The surface covered by the binder was a set of strands and adjoining loops on a DUF6916 family protein from Gammaproteobacteria, where aromatic and aliphatic side chains lay among charged ones. The binder was a nanobody of 126 residues, numbered here sequentially along the chain, as is the target, rather than by an antibody scheme.

Target sequence: MAELPTHAAFESQLNNTFEVQYDPEKPPEILTLKHISEISSIGGGFAGYGMTFVAPLAEGYLMQKQWPMKNDTLGEFSLFLVPGGPKEDSFEYNATLTFKQS

Starting nanobody: QVQLVESGGGLVQAGGSLRLSCAASGRTFSINAIGWFRQAPGKEREIVGAIFLYFDGTYYADSVRGRVTISRDYAQNTVYLQMNSLKPEDTAVYYCAADGGDRVYFEGREEDYNYWGQGTQVTVSS

Here is the predicted structure of the unmutated complex.
Amino acid sequence: MAELPTHAAFESQLNNTFEVQYDPEKPPEILTLKHISEISSIGGGFAGYGMTFVAPLAEGYLMQKQWPMKNDTLGEFSLFLVPGGPKEDSFEYNATLTFKQS
Amino acid sequence: QVQLVESGGGLVQAGGSLRLSCAASGRTFSINAIGWFRQAPGKEREIVGAIFLYFDGTYYADSVRGRVTISRDYAQNTVYLQMNSLKPEDTAVYYCAADGGDRVYFEGREEDYNYWGQGTQVTVSS
């Protein structure tokens, strides 16, 4: 079970692509990381940050789910993606990560 | 499992209005979209429109755009199809359907929907 990339690792991939293979008989969904927030404290000894991924607007979108993802630099990991809806010529997905400080 | 029950069908004169209801029960947390389909005699079942449950969005087929509205009632777990300016060619059995697949299609086909109601007849007289 691979650990998630760090905030700095994700930040290094801003504007780079991530693959989600939702159907082995179809091309993967290609997501581009367009925004990553600063780490902020959320109380109780926890911190977190958010990321926005976009895909080209197509005939559909991925359901809300923990998705296995692949990036050429960061390797393989899983993120819980929440579909945010179509925006102009793209479709947005959001991920929120929380973790214990220290 | 998800169960879907349509209601509200009937006979209406051309130019009239009708509201169909689709009550959902069971494991509804797995549903990504609710679609309305119709099948006229001798024709294939076709999509009328859909509502997408994770973001605020709807889809309407061109043949009904501007004449129908899909909405939902969270408290009653019910989706509505409001049809206005009805025409004789709108005569069909209307079905609601639920999509629980990994990929959700905006203009979904009947094979993209996993759960189906029994249908309700709408007849539009001239």
């Amino acid at each position: 079970m691979a650990e998630l990339p760090t905030h700095a690792a994700f930040e290094s991939q801003l504007n780079n692509t991530f693959e989600v293979q939702y159907d082995p008989e179809k091309p993967p969904e290609i997501l581009t990381l367009k925004h990553i927030s600063e780490i902020s404290s959320i109380g109780g000894g926890f911190a977190g940050y958010g990321m926005t991924f976009v895909a080209p607007l197509a005939e559909g979108y991925l359901m809300q789910k923990q998705w296995p993802m692949k990036n050429d630099t960061l390797g393989e990991f899983s993120l819980f993606l929440v579909p945010g809806g179509p925006k102009e010529d793209s479709f947005e997905y959001n991920a929120t990560l929380t973790f214990k400080q220290s | 499992q998800v169960q879907l029950v349509e209601s509200g069908g009937g006979l209406v004169q051309a130019g009239g209005s009708l509201r169909l209801s689709c009550a959902a029960s069971g494991r509804t947390f797995s549903i990504n979209a609710i679609g309305w389909f119709r099948q006229a005699p001798g024709k294939e079942r076709e999509i009328v429109g859909a509502i997408f449950l994770y973001f605020d969005g709807t889809y309407y087929a061109d043949s009904v755009r501007g004449r129908v509205t899909i909405s939902r009632d969270y408290a009653q777990n019910t989706v509505y199809l409001q049809m206005n300016s009805l025409k004789p060619e709108d005569t069909a059995v209307y079905y609601c359907a639920a999509d629980g697949g990994d990929r959700v299609y905006f203009e979904g086909r009947e094979e993209d929907y996993n759960y189906w109601g029994q249908g309700t007849q709408v007849t539009v007289s001239s």

All structures and changes in binding were computed, and none was measured. In the starting model, the nanobody's CDR3 ran along target residues E59 to M63, making backbone hydrogen bonds, while CDR2 covered target Y61 and the stretch from P83 to P86. Each variant was built on the incumbent, the best design up to that point, and compared with it.

## Variant 1: F52A and Y105H

In CDR2, F52 rested against target Y61. In CDR3, Y105 hydrogen-bonded to target K26 and lay against E59. Swapping them for alanine and histidine lowered the predicted affinity, and the starting design remained the incumbent.

A52 still reached target Y61, but H105 only grazed K26 and E59, and binder F106 lost contact with target F91. Reduced aromatic surface and the missing hydrogen bond were both plausible costs, which this pair could not separate.

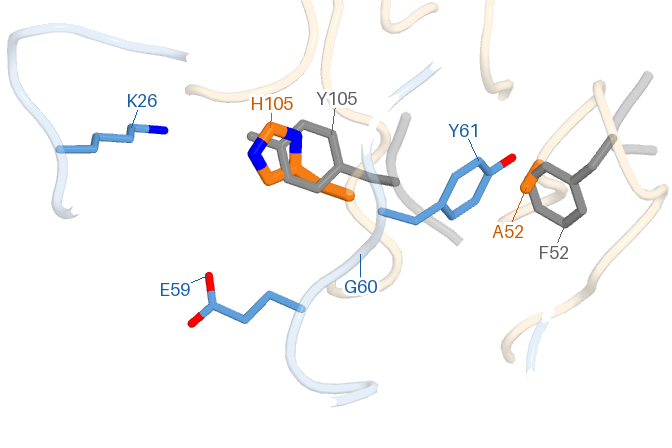
Y105H and F52A near target K26, E59, G60 and Y61, with old side chains in gray, new ones in orange and target residues in blue. Only one of the repeated predictions is pictured each time, with dashes for its possible hydrogen bonds; the text follows the consensus of the predictions, so the two can differ.

## Variant 2: N32M

N32, in CDR1, touched target M63. With methionine in its place, predicted affinity was essentially unchanged, and the swap was not kept.

M32 met the same target methionine and found no new partner. A more hydrophobic side chain apparently had little to add here.

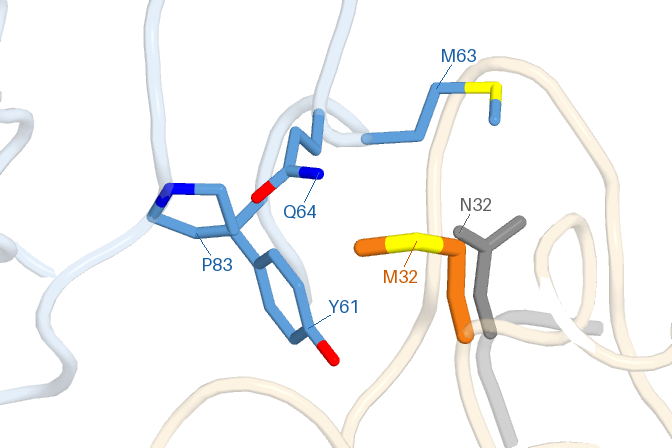
N32M beside target Y61, M63, Q64 and P83.

## Variant 3: N32R and Y54P

This variant put arginine at position 32, beside target M63, and proline in place of CDR2's Y54, which lay against target Q64 and P83. Predicted affinity again stayed about level, so the incumbent stood.

P54 retained target P83 but not Q64. R32 kept M63, and both it and binder L53 gained backbone hydrogen bonds to target Y61. Either the tyrosine ring was dispensable or the new bonds offset its loss.

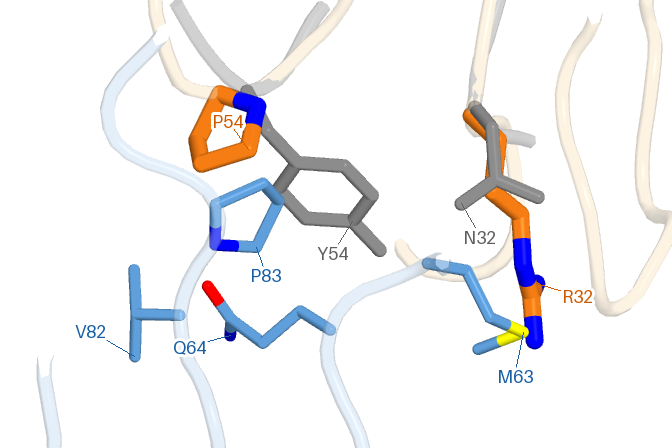
N32R and Y54P with target M63, Q64, V82 and P83.

## Variant 4: F52I and R103T

Isoleucine replaced F52, the neighbor of target Y61, and threonine replaced R103 in CDR3. That arginine had formed salt bridges with target E29 and E59, hydrogen-bonded to the G60 backbone and leaned on Y22 and G60. The pair gave a lower predicted affinity and was discarded.

I52 scarcely reached target Y61, and T103 only brushed M63. The nanobody shifted on the target, and its D102 lost its hold on M63, K65 and W67. The smaller side chains probably anchored the original pose less well, although neither could be blamed alone.

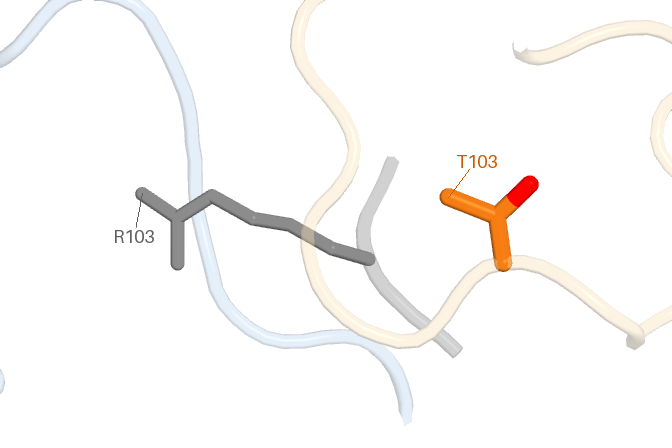
R103T, with the old binder laid onto the new pose and no target residue close enough to draw.

## Variant 5: R103W

Here R103 alone was changed, trading the side chain that bridged target E29 and E59 for tryptophan. Predicted affinity rose, and this variant became the incumbent.

W103 nestled against target Y22, E29, A58, G60, Y61 and L62, while binder V104 gained contact with M63. The broad indole ring likely buried more surface than the slender arginine had. Exposed salt bridges often contribute little because water competes for both charges, which may explain why these could be given up.

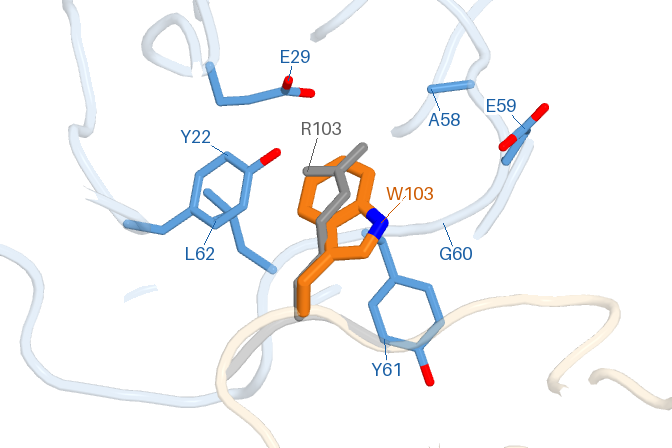
R103W among target Y22, E29, A58, E59, G60, Y61 and L62.

## Variant 6: F52L and F55L

Both CDR2 phenylalanines became leucine. F52 had touched target Y61, while F55 had spanned Y61, G84, G85, P86 and F91. Predicted affinity was much lower, and the R103W design stayed in place.

L52 made only marginal contact with target Y61. L55 picked up P83 but lost G84 and P86. Leucine is hydrophobic but lacks a flat face, so the result suggested that ring shape mattered at one or both positions.

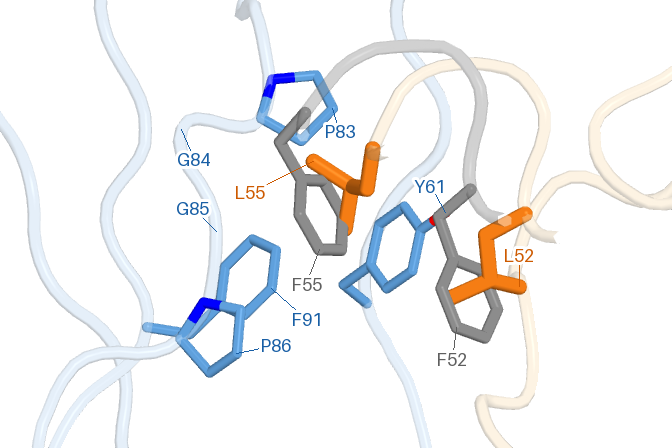
F55L and F52L against target Y61, P83, G84, G85, P86 and F91.

## Variant 7: Y54D and G101N

Aspartate replaced Y54, which contacted target Q64 and P83, and asparagine replaced G101, a CDR3 residue at the fringe of target M63. The result was a higher predicted affinity, and both swaps were carried forward.

D54 touched only target P83, and N101 remained as peripheral as the glycine. These contacts did not explain the gain, and neither swap was tested alone.

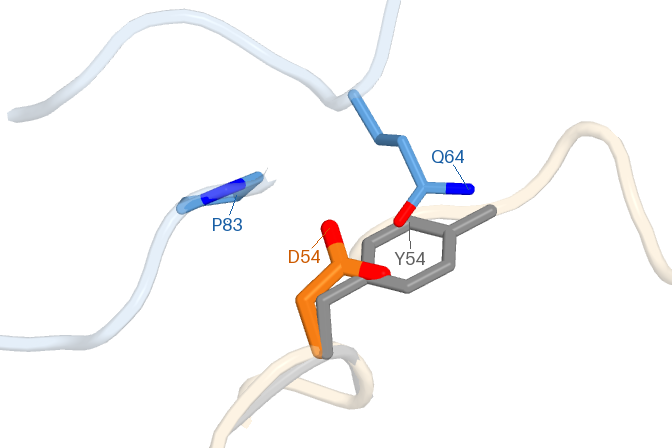
Y54D next to target Q64 and P83.

## Variant 8: Y105P and F106L

These swaps altered adjacent CDR3 aromatics. Y105 engaged target K26 and E59, while F106 made a backbone hydrogen bond with E59 and lay across E59, G60, Y61 and F91. Predicted affinity fell sharply, and the incumbent was retained.

P105 lost the hydrogen bond to target K26 and hardly met E59 or G60. L106 preserved the backbone bond but no longer reached G60 or F91. Lost ring contacts probably contributed, and proline may also have strained the loop.

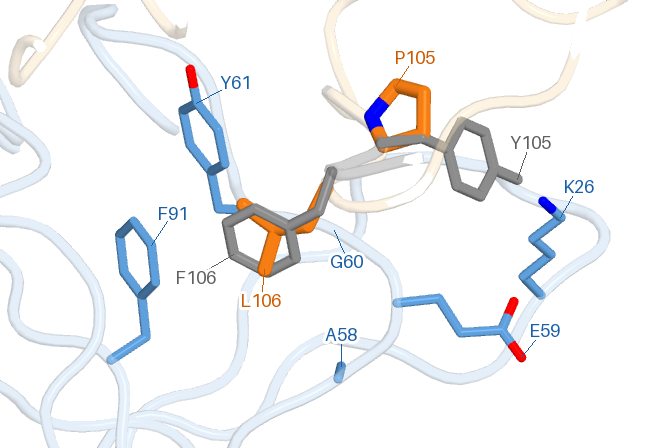
F106L and Y105P with target K26, A58, E59, G60, Y61 and F91.

## Variant 9: D102I and W103R

D102 in CDR3 shared a backbone hydrogen bond with target M63, formed a salt bridge with K65 and touched W67. It became isoleucine, while W103 reverted to arginine from its seat between target Y22 and Y61. This combination had a lower predicted affinity and was dropped.

I102 kept the backbone bond and contacted target Y22, M63 and W67, without the salt bridge. R103 paired with E29 but lacked tryptophan's contacts with A58, G60 and Y61. Given variant 5, the reversion was the likelier cause.

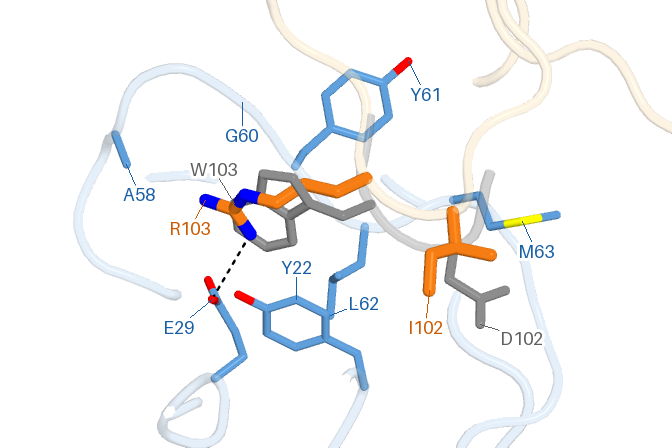
W103R and D102I amid target Y22, E29, A58, G60, Y61, L62 and M63.

## Variant 10: F52E and D54L

Glutamate took the place of F52, against target Y61, and leucine that of D54, against target P83. A large drop in predicted affinity followed, leaving the incumbent unchanged.

E52 hydrogen-bonded to target Y61, and L54 touched both Y61 and P83. Elsewhere, binder N32 lost target M63 and binder F55 lost P86. Partly burying a carboxylate may have cost more than its hydrogen bond returned, though removing D54 could also have mattered.

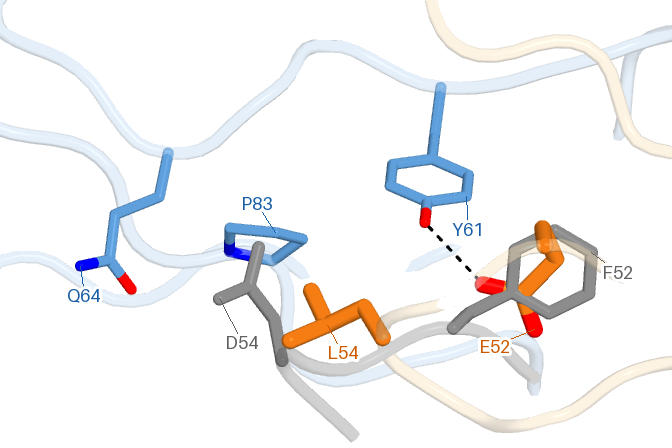
D54L and F52E near target Y61, Q64 and P83.

## Variant 11: G100L

G100, in CDR3, had no consistent contact with the target. Leucine at this position raised the predicted affinity, making the variant the new incumbent.

L100 only skimmed target M63, although binder F55 gained contact with P83. So little direct contact hardly accounted for the result. Replacing a flexible glycine may have steadied the loop in its bound shape.

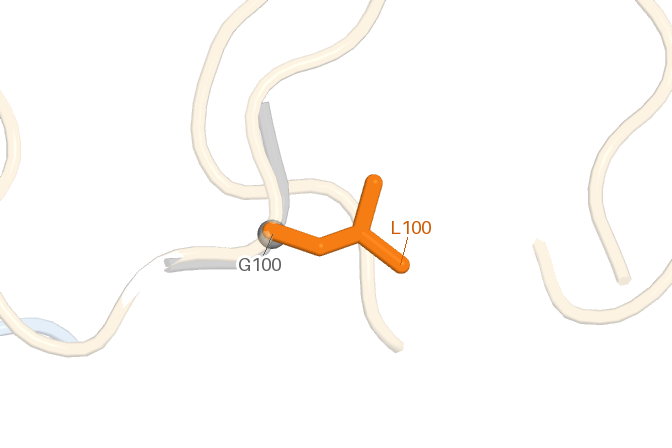
G100L, with no target residue near enough to be drawn.

## Variant 12: N101R

N101, at the edge of target M63, was exchanged for arginine. The model predicted about the same affinity, and asparagine stayed.

R101 was just as marginal to the interface. With no target partner for its charge, the longer side chain presumably had little to do.

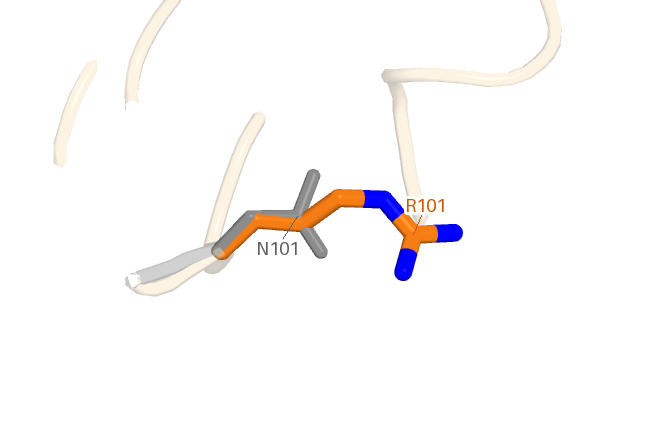
N101R, with no target residue within drawing range.

## Variant 13: F52W

The ring of F52, resting on target Y61, was enlarged to tryptophan. Predicted affinity declined, so phenylalanine was kept.

W52 still met target Y61 but gained no further partner, and binder F55 lost P83. The larger ring may have disturbed the fit of CDR2. Together with the earlier swaps here, all made in pairs, this suggested a site suited to phenylalanine's size and shape.

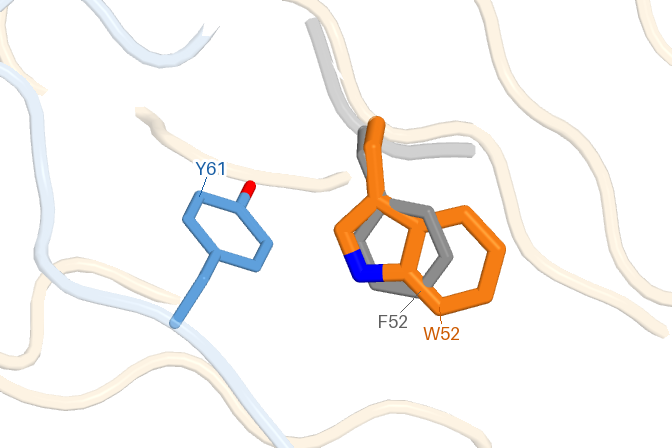
F52W beside target Y61.

## Variant 14: N32H and E107P

Histidine replaced N32, beside target M63, and proline replaced E107, a CDR3 residue that only grazed target E59. Predicted affinity was far lower, and neither swap was adopted.

H32 maintained its contact with target M63, P107 had no stable partner, and binder D54 even gained a hydrogen bond to Y61. The contacts offered no clear explanation. Because position 32 had tolerated other residues, one possibility was that proline distorted the backbone next to binder F106.

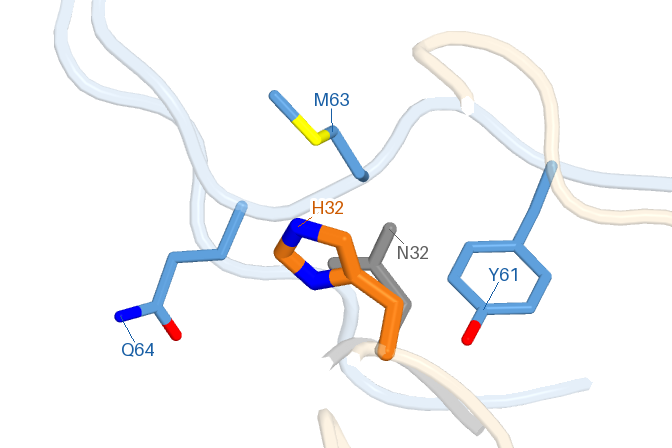
N32H with target Y61, M63 and Q64.

## Variant 15: D102N

This swap removed the charge from D102, which formed a salt bridge with target K65 and also engaged M63 and W67. There was no appreciable change in predicted affinity, and the incumbent held.

N102 hydrogen-bonded to target K65, preserving both the backbone bond with M63 and the contact with W67. The negative charge therefore seemed unnecessary.

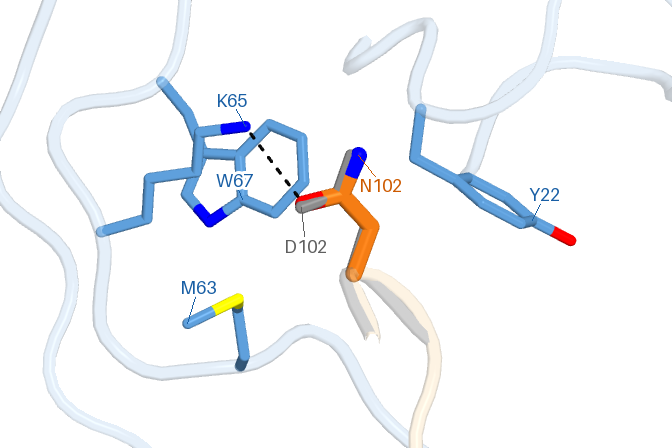
D102N near target Y22, M63, K65 and W67.

## Variant 16: D102F

The same aspartate, with its links to target M63, K65 and W67, was next swapped for phenylalanine. Predicted affinity remained comparable, and aspartate was retained.

F102 lay against all of these residues and still made the backbone bond with target M63. Nonpolar contact may have compensated for the lost salt bridge, or the backbone may simply have mattered more than the side chain.

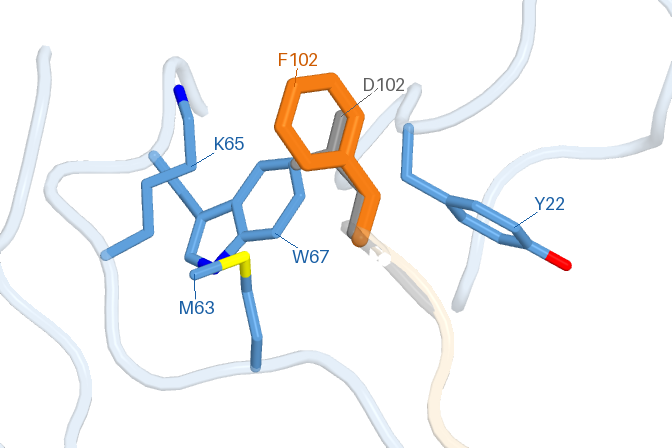
D102F alongside target Y22, M63, K65 and W67.

## The final design

The best design was variant 11, carrying Y54D, G100L, G101N and R103W. Its predicted affinity was much higher than that of the starting nanobody, and its interface was modelled with confidence.

Final sequence: QVQLVESGGGLVQAGGSLRLSCAASGRTFSINAIGWFRQAPGKEREIVGAIFLDFDGTYYADSVRGRVTISRDYAQNTVYLQMNSLKPEDTAVYYCAADLNDWVYFEGREEDYNYWGQGTQVTVSS

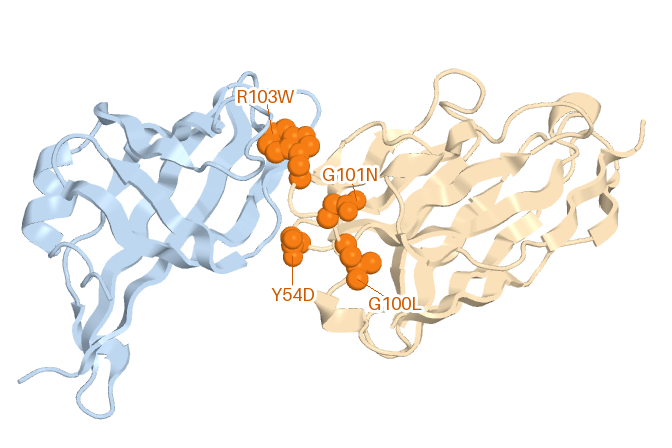
The whole final complex, with the target in pale blue, the binder in pale orange and side chains that differ from the start as orange spheres.

The predictions favored a binder whose residues 102, 104 and 106 made backbone hydrogen bonds with target M63, Y61 and E59, supported by aromatic side chains. The clearest gain came from tryptophan at binder position 103, against target Y22 and A58 to L62. Phenylalanine was preferred at 52, beside target Y61. The best design also kept F55 over target P83 to P86, Y105 at K26 and F106 against F91, although these were tested only in paired swaps.

Leucine was favored over glycine at binder position 100, and D54 with N101 was favored as a pair. Positions 32, 101 and 102 accepted quite different side chains, and the salt bridges to target E29, E59 and K65 appeared replaceable. The predictions argued against shrinking the central aromatics, enlarging or charging position 52 and, more tentatively, placing proline on either side of binder F106.